Mutating a minibinder against Protein YchN

The target is Protein YchN: MQKIVIVANGAAYGSESLFNSLRLAIALREQESELDLRLFLMSDAVTAGLRGQKPAEGYNIQQMLEILTAQNVPVKLCKTCTDGRGISALPLIDGVEIGTLVELAQWTLSADKLLTF

The starting binder is: AREERIERIRRIAREIQRRLIRPFYRFILRGERGSEENDRLFRLALRLSREINRIADEIIRRLEA

Here is the predicted structure of the unmutated complex.
Amino acid sequence: MQKIVIVANGAAYGSESLFNSLRLAIALREQESELDLRLFLMSDAVTAGLRGQKPAEGYNIQQMLEILTAQNVPVKLCKTCTDGRGISALPLIDGVEIGTLVELAQWTLSADKLLTF
Amino acid sequence: AREERIERIRRIAREIQRRLIRPFYRFILRGERGSEENDRLFRLALRLSREINRIADEIIRRLEA
Repeated sequence: MQKIVIVANGAAYGSESLFNSLRLAIALREQESELDLRLFLMSDAVTAGLRGQKPAEGYNIQQMLEILTAQNVPVKLCKTCTDGRGISALPLIDGVEIGTLVELAQWTLSADKLLTF
Repeated sequence: AREERIERIRRIAREIQRRLIRPFYRFILRGERGSEENDRLFRLALRLSREINRIADEIIRRLEA
């Protein structure tokens, strides 16, 4: 089974970087059911893991993440990044968890492909 | 063997989940706001998908015991 890790750094609604990473993840899951797909969010992307997002128009990043986590795609938020932003104790989207750089390193060493956005 | 059965269970679960959620991809990726009924159906699909995970995990746990 191929292992793909996506690392995303961009803010949820300030640029399209995170949106593009999530729509690729969704397309990968749709095209390949035999895929070990994992997401690790860093920097400003960690704010995308928070519950209660209500964008006025356009795509909804929370719903895109919910599609992935409901299909058992691991989504981790960098602990250092959430601590630095003061959001580590806030409610997270179901299935989203806080992760560590050690975990990302382990994912990186085992991945067949790693993509950064 | 046992490893093959476990992988088959996971594959079946993923396929069912994909079919449950696929109708909502176009709506969500276009950024469209659905009706209250569509939103309710989406949340039901997410809930059913998570139940499939739970059932698959339980079957696998029993195979590993």

All structures and outcomes here are computed predictions, and no binding has been measured.

Trial 1. Is the binder's R18->E variant predicted to bind more poorly than the starting design?

Result: Yes, more poorly. R18, in the binder's first helix, lies against target E30 and hydrogen-bonds to its backbone. The variant cannot be placed reliably on the target, plausibly because the two glutamates repel each other.

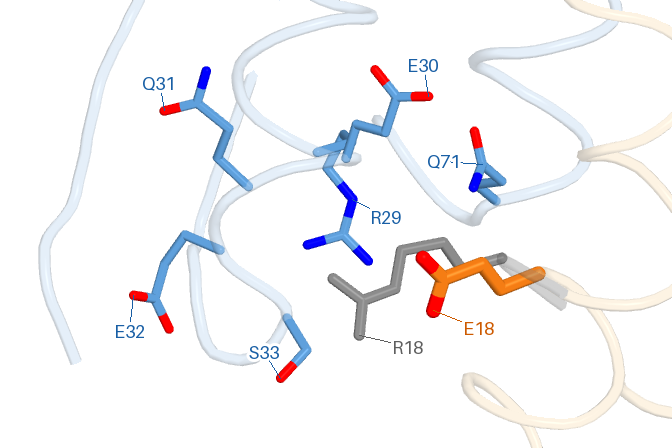
R18->E near target E30 and S33, with the old side chain gray, the new one orange and target residues blue. Only one of the repeated predictions is pictured each time, with dashes for its possible hydrogen bonds; the description keeps to bonds found in a majority of the models.

Trial 2. Is R33->L + R43->P + L46->M + R50->F expected to increase affinity?

Result: No, a large decrease is expected, and the binding geometry becomes uncertain. Originally, binder loop residue R33 hydrogen-bonds to the backbone of target P55 and G58, while binder L46 and R50 touch target A70. A leucine side chain cannot make those bonds, and proline may distort the second helix, but neither effect is isolated.

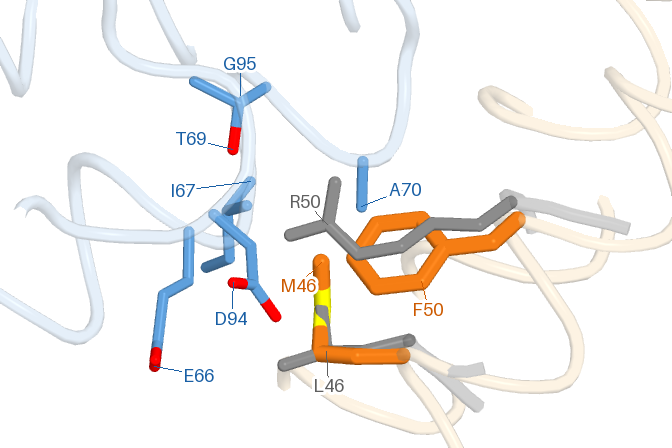
R50->F and L46->M near target E66, A70 and D94, with the variant laid onto the earlier pose.

Trial 3. Is I21->L predicted to be affinity-enhancing, affinity-reducing or affinity-neutral?

Result: Affinity-enhancing, and it is carried forward. Both side chains reach from the first helix to target I67 and Q71, while binder I28 loses touch with target Q63 and I67. Leucine may fit better or favor the helix, but the contacts alone do not explain the gain.

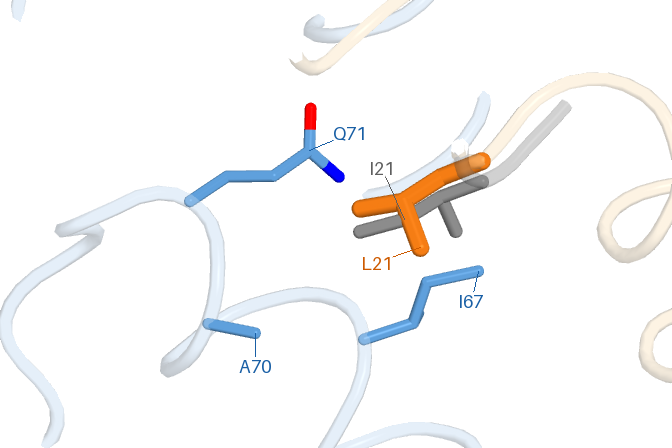
I21->L beside target I67, A70 and Q71.

Trial 4. True or false: R11->K + L21->I is predicted to outperform the best design so far?

Result: False, it underperforms. Binder K11 preserves the salt bridge to target E34, and binder I21 still meets target I67 and Q71. Undoing the previous gain is the likely cause, although lysine may contribute.

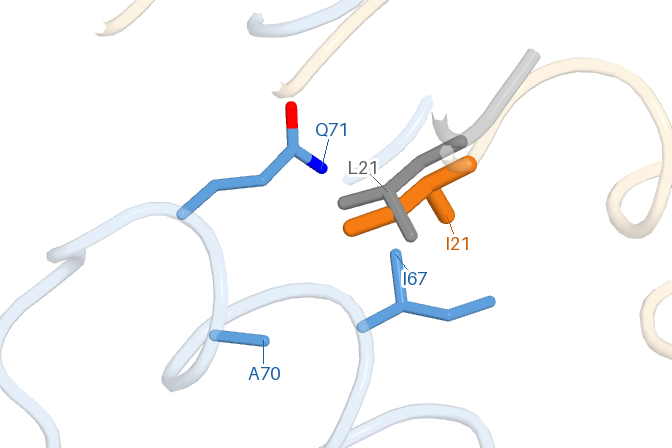
L21->I beside target I67, A70 and Q71.

Trial 5. Is R18->K modelled as a poorer binder than the best design so far?

Result: No, about equivalent, and it is not kept here. Lysine retains arginine's contacts with target E30 and adds a hydrogen bond to target S33. Together with the glutamate result, this suggests that either positive side chain suits this acidic spot.

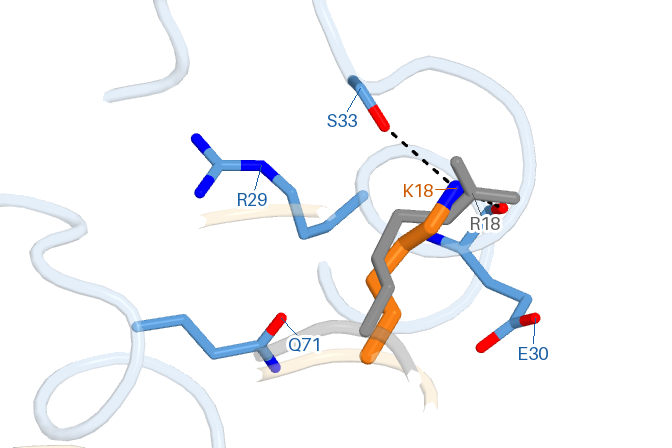
R18->K near target E30 and S33.

Trial 6. Is R14->L + Y25->L + L46->R + R50->H expected to raise affinity?

Result: No, a large drop is expected. Binder position 14 loses its salt bridge to target E34. Binder Y25 spans target I26, E30 and I67 and hydrogen-bonds to Q71, whereas the smaller leucine reaches only I67. Binder H50 only grazes target A70. A new salt bridge from binder R46 to target E66 apparently cannot offset these combined losses.

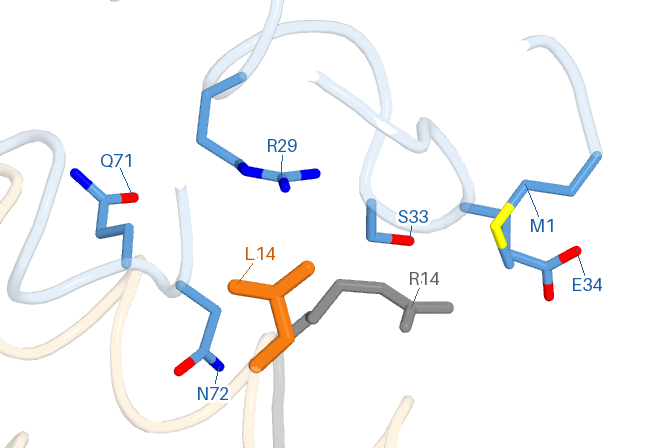
R14->L near target R29, S33, E34 and Q71.

Trial 7. Is the computed effect of R14->Y + L29->Y + R33->H + L46->F affinity-enhancing, affinity-reducing or affinity-neutral?

Result: Strongly affinity-reducing, with no dependable placement on the target. The binder gives up arginines that bond to target loops, and aromatic rings replace the leucines against target R23, I26 and E66. Lost polar bonds and crowding are both possible causes.

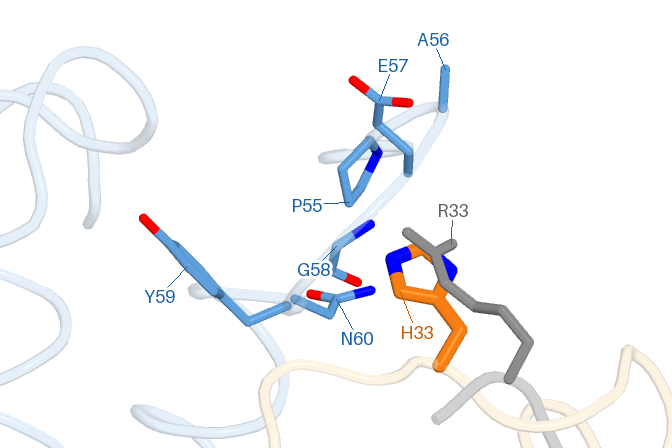
R33->H beside the target stretch from P55 to N60.

Trial 8. True or false: R33->K + L46->Y is predicted to bind better than the best design so far?

Result: False, it falls far behind. In the best design so far, R33 hydrogen-bonds to the backbone of target P55, E57 and G58, while lysine merely brushes E57. Binder Y46 keeps contact with target E66 and adds A70. Arginine's broad, hydrogen-donating tip may suit that loop better, though tyrosine's bulk could also hurt.

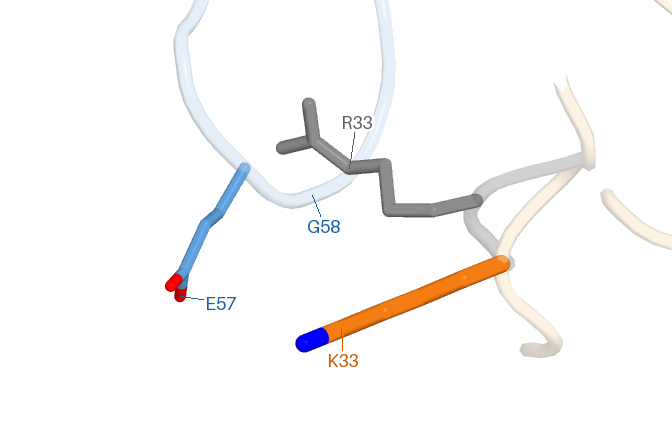
R33->K near target E57 and G58, with the old binder laid onto the new pose.

Trial 9. Is G34->M predicted to make a poorer binder than the best design so far?

Result: No, a comparable one, and it is set aside. This binder loop glycine has no steady target contact, and methionine only skims target Q63. Binder R33 loses its bonds to target P55 and G58 without evident cost, so those particular bonds may be dispensable.

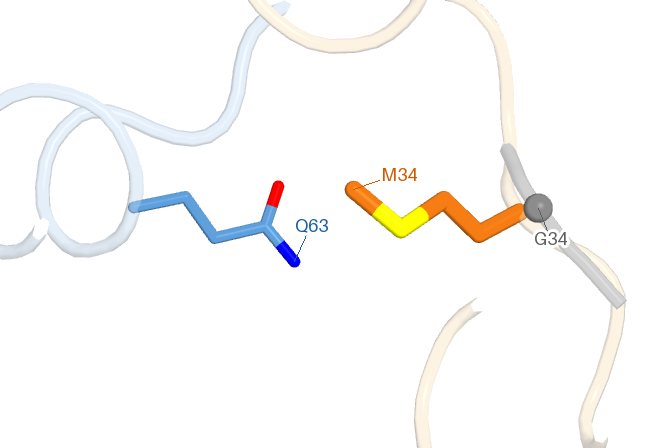
G34->M near target Q63.

Trial 10. Is R50->F expected to increase affinity?

Result: No, a decrease is expected. In the second helix, R50 rests against target A70, and phenylalanine extends that contact to T69 and D94. Wider contact does not help, perhaps because a positive side chain suits the surroundings of acidic target D94 better than a nonpolar ring.

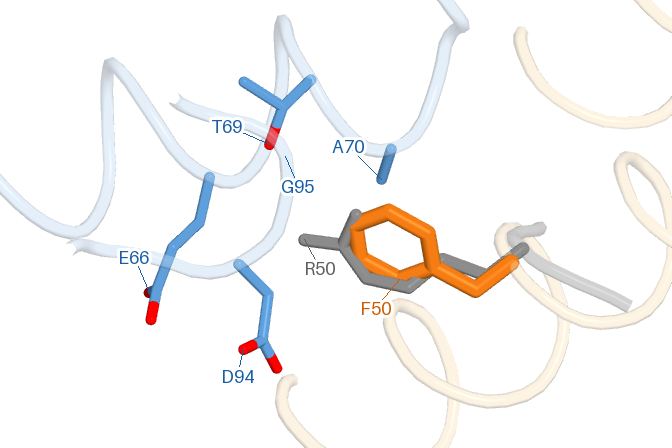
R50->F near target T69, A70 and D94.

Trial 11. How do the predictions categorise R14->Y + R33->S: affinity-enhancing, affinity-reducing or affinity-neutral?

Result: Affinity-reducing. Binder Y14 trades the salt bridge with target E34 for hydrogen bonds to the backbone of target R29 and E30. The short serine at binder position 33 loses hold of the target loop around E57. Either change could be responsible.

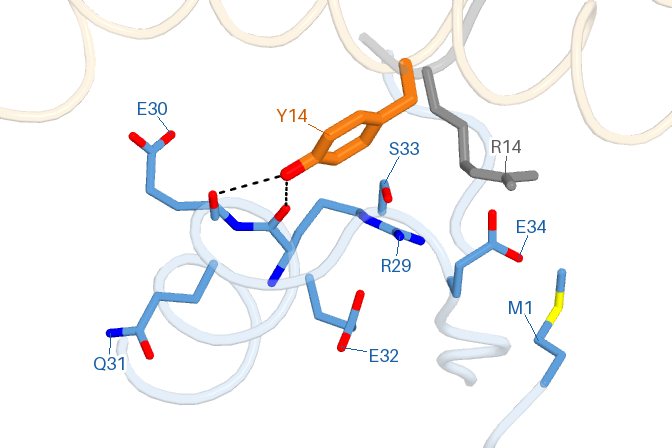
R14->Y near target R29, E30, S33 and E34.

Trial 12. True or false: R18->K + I28->V + G34->M + D39->E is predicted to outperform the best design so far?

Result: True, and all four are carried forward. Binder V28 nestles against target Q63, M64 and I67, where I28 meets only M64. Binder E39, longer than aspartate, hydrogen-bonds to target Q63, which binder M34 just brushes. Binder K18 adds its bond to target S33. Since K18 and M34 are each neutral alone, the gain probably comes from V28, E39 or the combination.

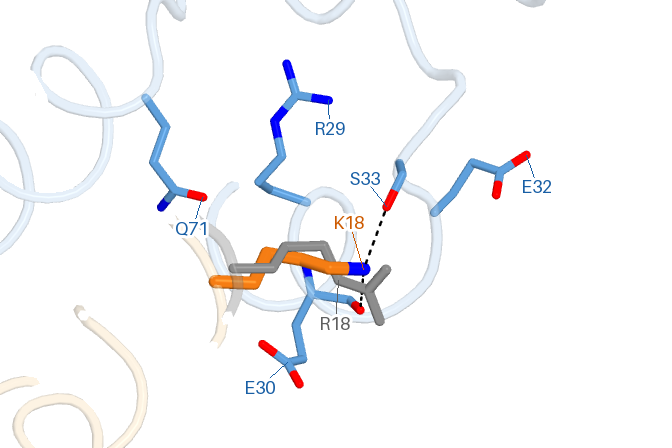
R18->K near target E30, E32 and S33.

Trial 13. Is N53->W + D57->E modelled as a poorer binder than the best design so far?

Result: No, a better one, and both mutations are kept. In the second helix, W53 still lies against target N72 but gives up asparagine's hydrogen bond to the backbone of target A70. Binder Q17 gains a bond to target N72. Position 57 has no steady target contact either way. The broad tryptophan ring may cover N72 better, or glutamate may steady the helix, but the two are not tested separately.

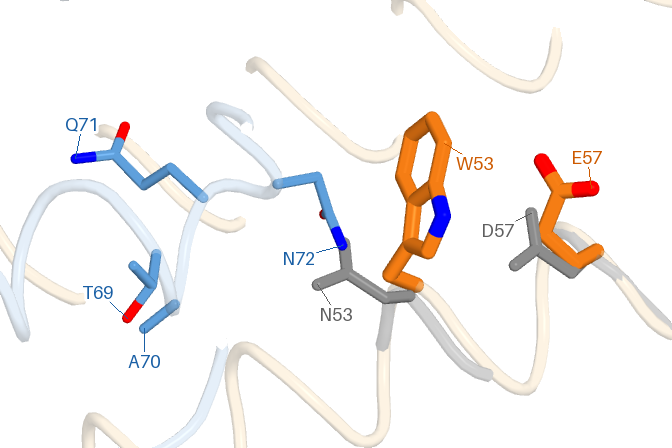
N53->W + D57->E, with target T69, A70, Q71 and N72.

Trial 14. Is R14->Y + R22->L + F42->L + L46->I expected to strengthen binding?

Result: No, a large weakening is expected. Binder L22 cannot keep arginine's salt bridge to target E30, and binder Y14 makes only glancing contact around target S33. Binder L42 and I46 keep their predecessors' partners, but binder R43 loses its salt bridge to target E66. Lost charge pairing is a plausible cause, though no single mutation can be blamed.

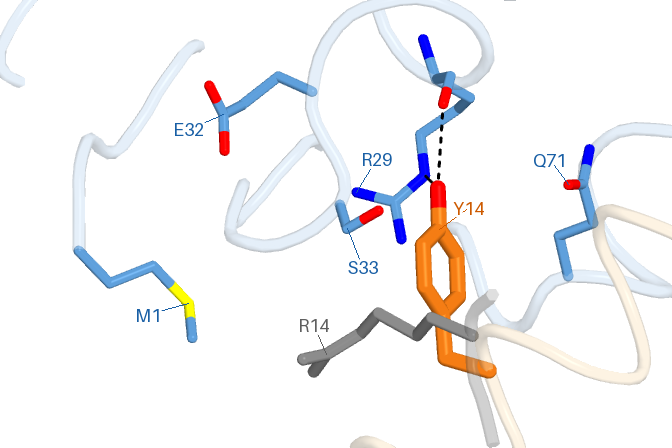
R14->Y near target R29, S33 and Q71.

Trial 15. Is E64->L predicted to be affinity-enhancing, affinity-reducing or affinity-neutral?

Result: Affinity-neutral, and it is not adopted. This position, near the end of the second helix, makes no lasting target contact with either side chain, which probably explains the tie.

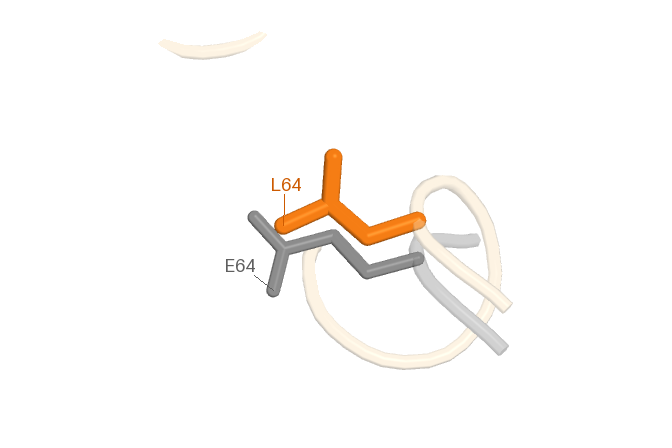
E64->L, with no target residue close enough to draw.

Trial 16. True or false: V28->P is predicted to bind better than the best design so far?

Result: False, the two roughly tie, and valine stays. Proline keeps contact with target Q63 and M64 but exchanges I67 for N60, with which it forms a backbone-to-backbone hydrogen bond. The changes may balance, and a position late in the first helix may tolerate proline.

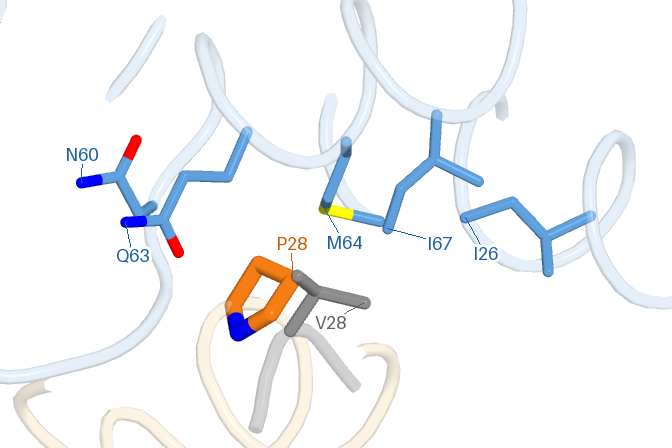
V28->P near target N60, Q63, M64 and I67.

Trial 17. Is L20->V + R43->Q predicted to be a poorer binder than the best design so far?

Result: No, about equivalent, and neither mutation is kept. Binder position 20 has no steady target contact before or after. Binder Q43 loses arginine's salt bridge to target E66, suggesting that this pairing matters little, unless valine compensates.

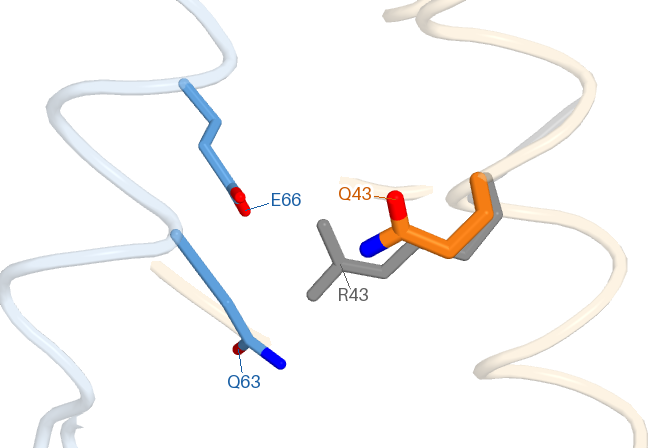
R43->Q near target Q63 and E66.

The best design overall comes from trial 13 and carries R18->K + I21->L + I28->V + G34->M + D39->E + N53->W + D57->E. It is predicted to bind far better than the start, with a confidently modelled interface.

Its sequence is: AREERIERIRRIAREIQKRLLRPFYRFVLRGERMSEENERLFRLALRLSREIWRIAEEIIRRLEA

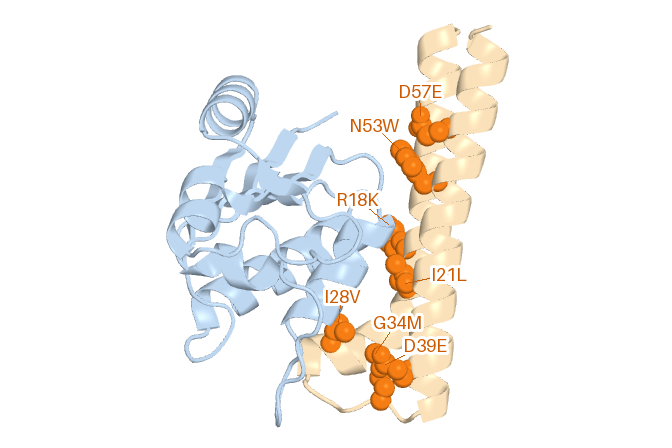
The final complex, with the target pale blue, the binder pale orange and side chains that differ from the start as orange spheres.

The predictions favor a nonpolar core bordered by polar and positive side chains. In the core, binder L21, Y25, V28, F42 and L46 cover the target's helical surface around I26, M64, I67, A70 and Q71. Leucine is preferred to isoleucine at 21, and a compact side chain suits 28. V28, E39 and W53, the last against target N72, are supported only as parts of combinations.

At the border, the predictions favor positive residues at binder 11, 18 and 22, facing target E34 and E30, with lysine or arginine serving at 18. They also favor keeping arginine at binder 14 and 33 and tyrosine at 25, although these are only ever replaced alongside other mutations. The clearest things to avoid are glutamate at binder 18 and phenylalanine at 50, along with replacing several interface arginines at once.